# Nanobody designs against a GIY-YIG nuclease family protein

The target is a GIY-YIG nuclease family protein from Eubacteriales, possibly a single domain of it: MTERQKQLRDAYKAMKPPMGVYIFECLPTGKAYLGAAQDLRGRMNGTRFKLESGFYPCKSLLADWKQYGSEQFRIEVLETLAYDEKDEARTDYREDLEALRDLIAERYPEHEFLRT

The starting binder is a 125-residue nanobody: QVQLQESGGGLVQAGGSLRLSCAASGRTSGIIPMGWFRQAPGKEREFVAAINWAGGNTKYVDSVKGRFTISRDNSKNTVYLEMNSLKPEDTAVYYCGAIGRGEGSADPDDMKDYWGQGTQVTVSS

Co-folded model of the target and the binder:
């Protein structure tokens, strides 16, 4: 494999998926489960898989999921966070994502944070 | 470190049957549940079925109950989806998934999800 071929493959693998804040809202109770992720689609799909399998660290969310079922949840991206254009080498946005999540949480009087 | 390879997709007439397979390879010792999701064109990926390590706990989305059966052969690290009485609305790319512990992690809640590349199932009317 040439150095150019490796560089093109590595650049493709380093694609910058949309990142931001998402919600799993239990509509019957009004409780909002808020998360932040650097890969929103991946995190939301993985969370649904774990919940459907009965296997998720947030026990409150798992209990609501079992009691009400997935159709009683609003599952959405609430806000995206733009990547830092001035520092293209930056790979860790955890603090920015958690700050955005905390700001959004002010809109949800009953909420619980999911792991980032 | 876990690779998932689906097979068994194809074209089938409504009312027909297919059997999907998903073989797990790599460092598979920490995998606990395995399952299937599907994604129809223009739709979000949706849960289909899951099975735990022991094979005793299964779960299905309501639309496939009684028609689909998930099973697991731990000696082959393989999960199967037996699909019967297929309908055009079952047409989708079917993705195998697995959940396992992160390698080298001391955190018992550090669970990683792994996905296959998908296999196409097309049910003609």
């Amino acid at each position: 494999m040439t150095e150019r071929q490796k560089q093109l493959r590595d650049a493709y693998k380093a694609m910058k998926p949309p990142m931001g804040v998402y919600i799993f809202e239990c509509l019957p109770t009004g409780k909002a489960y808020l998360g932040a992720a650097q890969d929103l689609r991946g995190r939301m799909n993985g969370t649904r898989f774990k919940l459907e399998s009965g296997f998720y660290p947030c026990k409150s969310l798992l209990a609501d999921w079992k009691q009400y079922g997935s159709e009683q949840f609003r599952i959405e991206v609430l806000e995206t966070l733009a990547y830092d254009e001035k520092d293209e080498a930056r790979t860790d946005y955890r603090e920015d994502l958690e700050a955005l999540r905390d700001l959004i949480a002010e809109r949800y009087p009953e909420h619980e944070f999911l792991r980032t | 470190q876990v690779q998932l390879q689906e097979s068994g997709g194809g074209l089938v007439q409504a009312g027909g049957s297919l059997r999907l397979s998903c073989a797990a390879s790599g460092r598979t010792s920490g995998i606990i549940p395995m399952g299937w999701f599907r994604q129809a064109p223009g739709k979000e990926r949706e849960f289909v079925a899951a099975i735990n390590w022991a094979g005793g706990n299964t779960k299905y989305v309501d639309s496939v109950k009684g028609r689909f059966t998930i099973s697991r052969d731990n000696s082959k690290n393989t999960v199967y989806l037996e699909m019967n009485s297929l309908k055009p609305e079952d047409t989708a790319v079917y993705y195998c998934g697995a959940i396992g512990r992160g390698e080298g992690s001391a955190d018992p809640d550090d669970m990683k999800d792994y996905w296959g590349q998908g296999t196409q199932v097309t049910v003609s009317s």

The site is largely helical. Target F49 and the loop residues F55 and P57 offer nonpolar surface, among the charged R41, R48, K50, E52, K59 and R115. The nanobody engages it with both CDR and framework residues.

Numbering is sequential along each chain, not by an antibody scheme. Every structure and binding outcome here is computed, and none comes from experiment. Each design is compared with the parent, the best design up to that point.

## 1. I99→L and P108→L

Predicted affinity rises with these CDR3 mutations, and the design becomes the parent. L99 lies against target F49 and K50, as isoleucine did. L108 reaches target F55, where proline made no stable contact. Binder D109 gains a salt bridge to target K59, while binder D107 loses its bridge to target R115. Added nonpolar contact may help, but neither mutation is isolated.

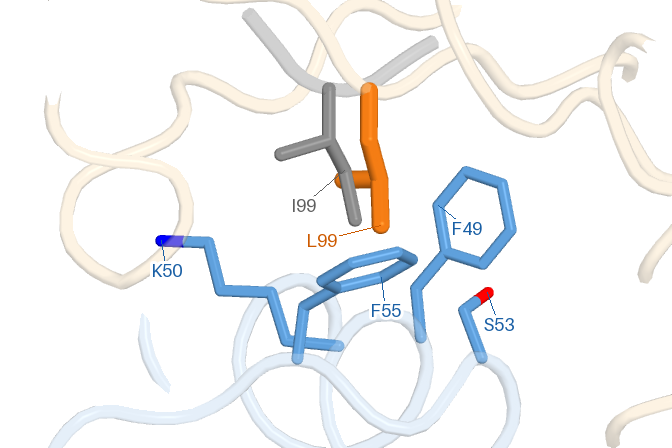
I99→L beside target F49, K50, S53 and F55, with the old side chain gray, the new one orange and target residues blue. Only one of the repeated predictions is pictured each time, with dashes for its possible hydrogen bonds; only those that persist from model to model count as bonds in the text.

## 2. G35→P and L99→Y

Predicted affinity falls sharply. In the parent, G35 in CDR1 grazes target F49, and L99 rests on F49 and K50. The variant cannot be placed reliably. Proline may distort the backbone, or tyrosine may crowd the site.

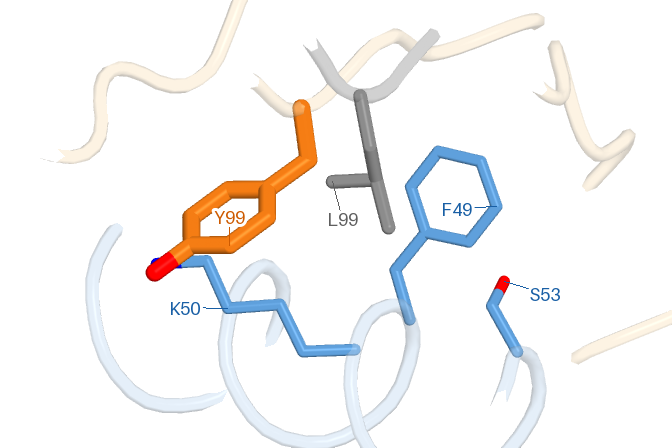
L99→Y overlaid on the parent's pose, with target F49, K50 and S53.

## 3. P33→A

This CDR1 mutation produces a large rise in predicted affinity and is carried forward. Proline sat against target S53 and F55, whereas alanine only brushes F49 and S53. Binder N52 now hydrogen-bonds to the target S53 backbone and meets F55, and binder F47 reaches target R48. Removing the rigid ring probably lets neighboring residues settle closer.

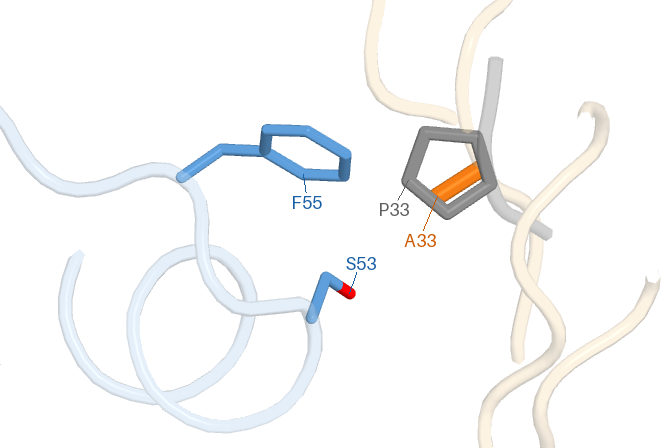
P33→A beside target S53 and F55.

## 4. L108→I

Predicted affinity holds steady, and the parent is kept. By now L108 has only a marginal contact with target F55, and isoleucine has no persistent one. Little appears to depend on that contact.

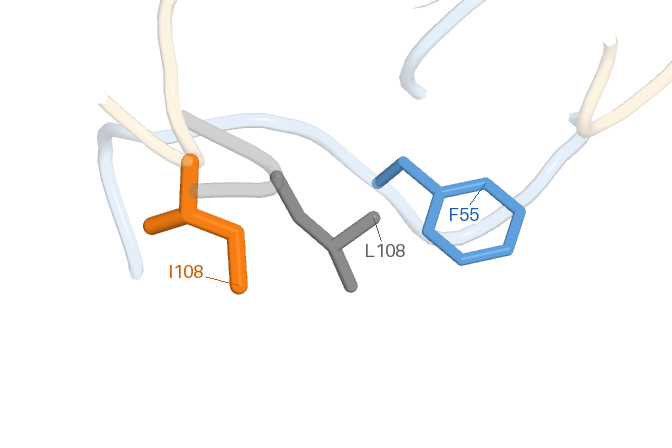
L108→I near target F55.

## 5. G100→V and M111→V

With both CDR3 mutations, predicted affinity rises, giving a new parent. Position 100 has no stable target contact before or after. V111 keeps the backbone hydrogen bond to target K50 but gives up methionine's packing against K50 and F55. Binder D107 regains its salt bridge to target R115. The β-branched valines may steady the loop, although their contributions cannot be separated.

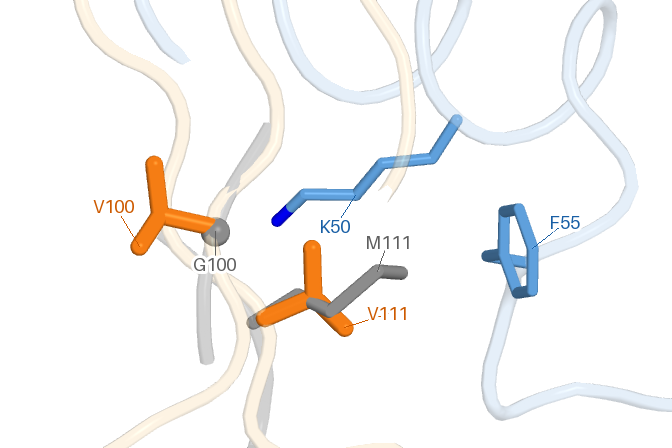
M111→V and G100→V with target K50 and F55.

## 6. G97→P

Predicted affinity is essentially unchanged, so the mutation is not retained. At the base of CDR3, proline turns a faint contact with target F49 into packing, and binder L99 reaches target F55. Framework W115, however, loses contact with F49. These changes may cancel.

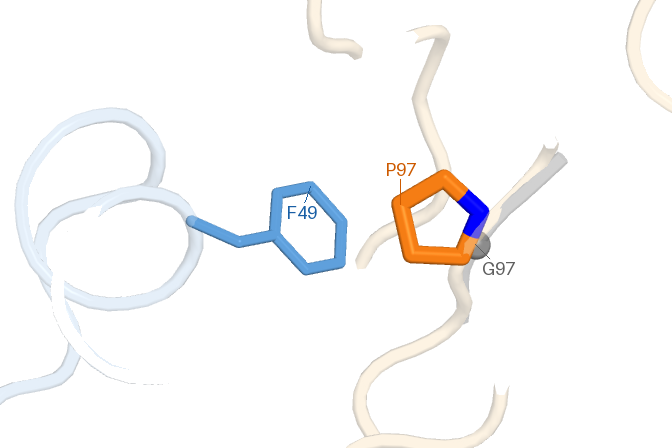
G97→P beside target F49.

## 7. N52→R and G97→K

This pair causes a steep fall in predicted affinity, and no dependable pose emerges. Arginine replaces the CDR2 asparagine that bonds to the target S53 backbone and touches F55. Lysine introduces a long, charged side chain near target F49. Either could be a poor match for this aromatic surface.

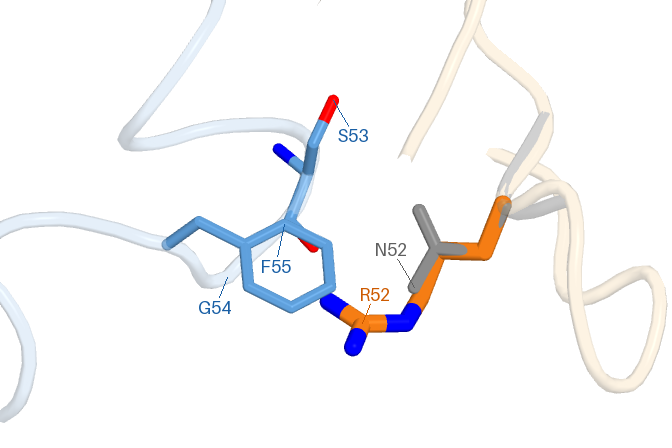
N52→R overlaid on the parent's pose, with target S53, G54 and F55.

## 8. I32→N and G97→L

Predicted affinity falls far below the parent's. N32 in CDR1 still touches target F55, but with a polar amide, and L97 presses on target F49. Binder A33, F47 and A50 gain contacts with these rings, while binder R45, D109 and D113 lose their packing on target N45, P57 and G46, respectively. Leucine may wedge the interface out of position, though N32 could also be responsible.

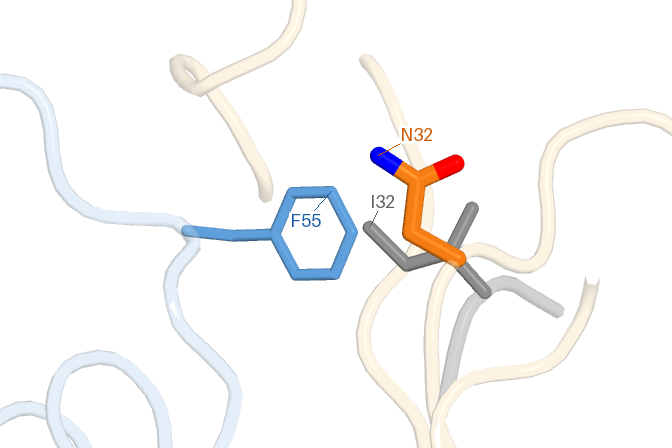
I32→N beside target F55.

## 9. G35→L and N52→L

A large fall in predicted affinity follows, and the nanobody adopts a different pose. Binder L35 skims target L8 instead of F49. Binder L52 lies on target Y12, M15 and P17, away from S53 and F55. Extra bulk at 35 or the loss of asparagine's hydrogen bond may disfavor the original site.

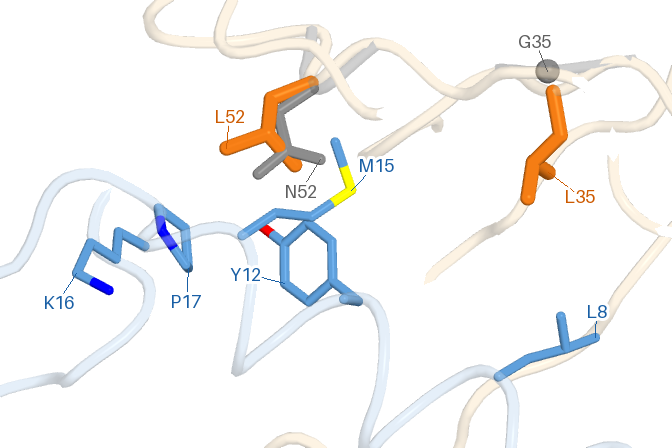
N52→L and G35→L, with the parent laid onto the new pose, near target L8, Y12, M15, K16 and P17.

## 10. G35→K and L99→I

Predicted affinity drops steeply, leaving the pose uncertain. Isoleucine at 99 contacted target F49 and K50 in the starting design, so lysine is the likelier cause. It would put bulk and charge where glycine only just meets F49.

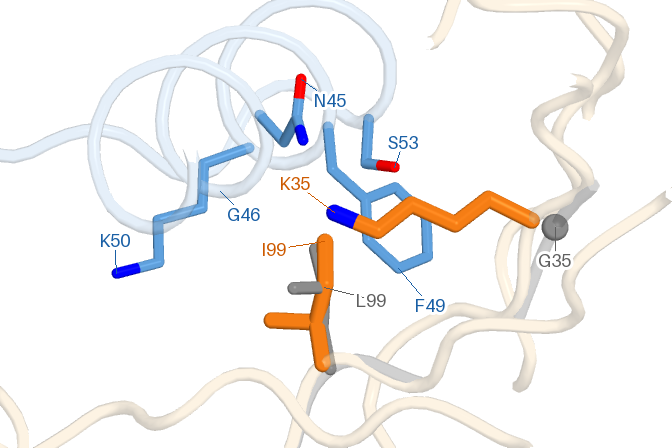
L99→I and G35→K overlaid on the parent's pose, with target N45, G46, F49, K50 and S53.

## 11. V111→I

Predicted affinity stays level, and valine is kept. Isoleucine preserves the backbone hydrogen bond to target K50 and adds packing on K50 and F55. The salt bridges from binder D107 to target R115 and from binder D109 to target K59 disappear, possibly offsetting that gain.

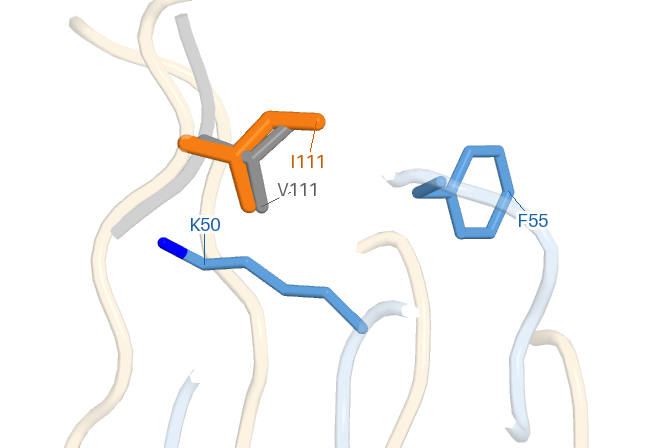
V111→I beside target K50 and F55.

## 12. I32→F and D107→N

These mutations make predicted affinity fall. F32 contacts target F55 as isoleucine did, and binder V111 also reaches that ring. Neutral N107 cannot keep the salt bridge to target R115, and binder D109 loses its bridge to target K59. The larger side chain at 32, the lost charge pairing, or both may be costly.

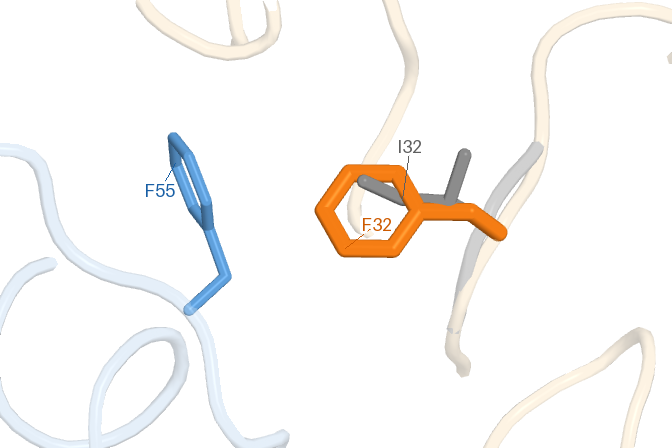
I32→F beside target F55.

## 13. I32→L and D107→S

Predicted affinity is about the same, and the parent stands. L32 maintains contact with target F55, joined by binder L108. The same salt bridges are lost as in design 12, though binder D109 gains a backbone hydrogen bond with target R115. Those bridges thus seem dispensable, which casts suspicion on F32 in design 12.

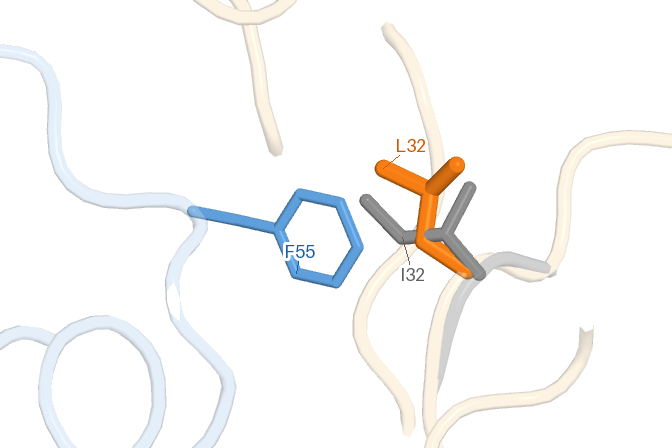
I32→L beside target F55.

## 14. I32→F and K59→N

Here predicted affinity falls. F32 again lies on target F55. In CDR2, N59 replaces lysine's salt bridge to target E52 with hydrogen bonds to that residue's side chain and backbone. Binder V111 gains packing on target K50 and F55, but the bridges from binder D113 to target K50 and binder D109 to target K59 are lost. Weaker charge pairing is a plausible cause, as is F32.

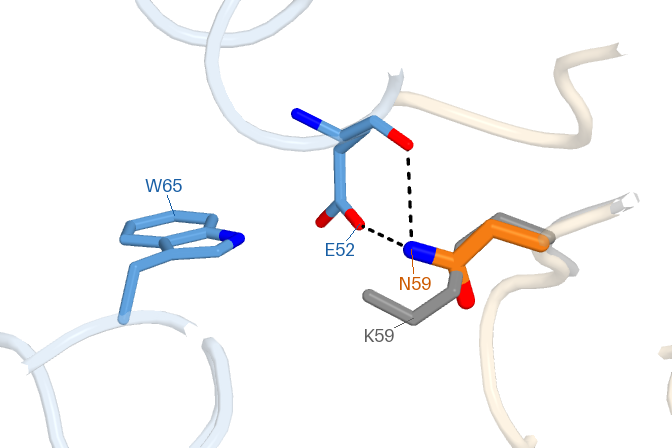
K59→N with target E52 and W65.

## 15. G97→W

On its own, this mutation brings a large fall in predicted affinity, with no credible pose. Glycine lies just within reach of target F49, and the gap is probably too small for an indole ring. That reading fits the tolerance of compact proline and the falls in the designs containing K97 or L97.

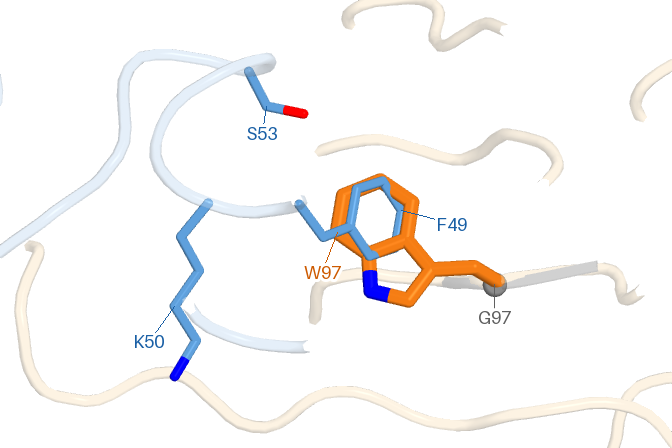
G97→W overlaid on the parent's pose, with target F49, K50 and S53.

## 16. N52→D and L99→Y

Predicted affinity falls substantially, and the binding geometry is unresolved. Aspartate lacks the amide donor that probably bonds N52 to the target S53 backbone. Tyrosine, also present in design 2, may overfill the space beside target F49 and K50. Neither is tested alone.

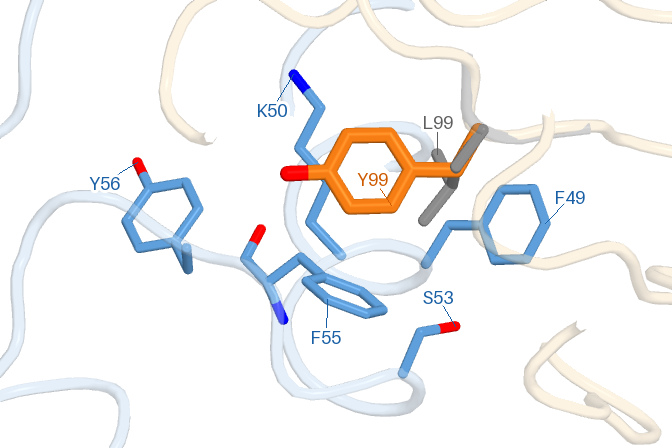
L99→Y overlaid on the parent's pose, with target F49, K50, S53, F55 and Y56.

## 17. A50→G and V111→I

Predicted affinity shows no clear change, and neither mutation is kept. Glycine in CDR2 removes alanine's slight contacts with target F49 and S53. I111 again keeps the backbone bond to target K50 and packs against K50 and F55. Since V111→I alone is neutral, the A50 methyl group appears to contribute little.

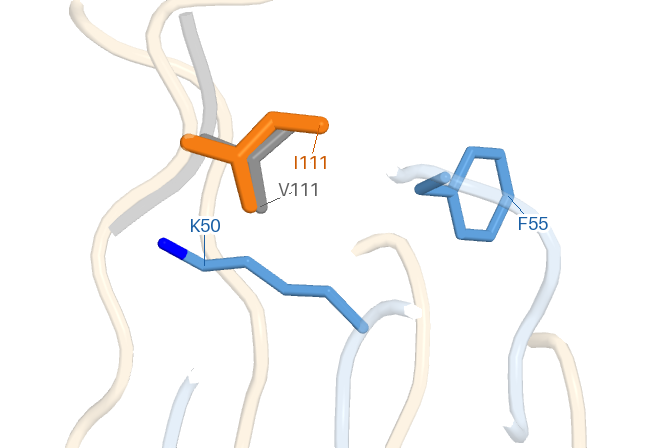
V111→I with target K50 and F55.

## The best design and what the target favors

Design 5 is the best overall, carrying P33→A, I99→L, G100→V, P108→L and M111→V. Its interface is modelled with confidence, and its predicted affinity is far above that of the start.

Final sequence: QVQLQESGGGLVQAGGSLRLSCAASGRTSGIIAMGWFRQAPGKEREFVAAINWAGGNTKYVDSVKGRFTISRDNSKNTVYLEMNSLKPEDTAVYYCGALVRGEGSADLDDVKDYWGQGTQVTVSS

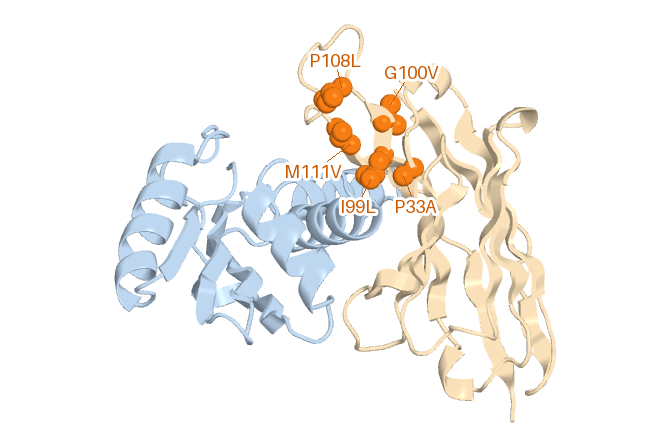
The final complex, with the target pale blue, the binder pale orange and side chains that differ from the start as orange spheres.

The predictions favor close nonpolar packing around target F49 and F55. Binder F37, L99 and W115 cover F49, while isoleucine or leucine at 32 suits F55. Alanine is preferred to proline at 33, apparently allowing binder N52 to bond to the target S53 backbone. At 111, valine and isoleucine both support the backbone bond to target K50.

Complementary charges surround this core: binder E44 pairs with target R41, binder K59 with target E52, and binder D113 with target K50. The salt bridges from binder D107 and D109 appear more expendable.

The predictions argue most directly against great bulk at binder position 97, where glycine or proline fits. Replacing G35 or N52, or placing an aromatic residue at 32 or 99, also accompanies lower predicted affinity, though always alongside another mutation. Overall, compact side chains that preserve the fit around F49 fare better than larger ones.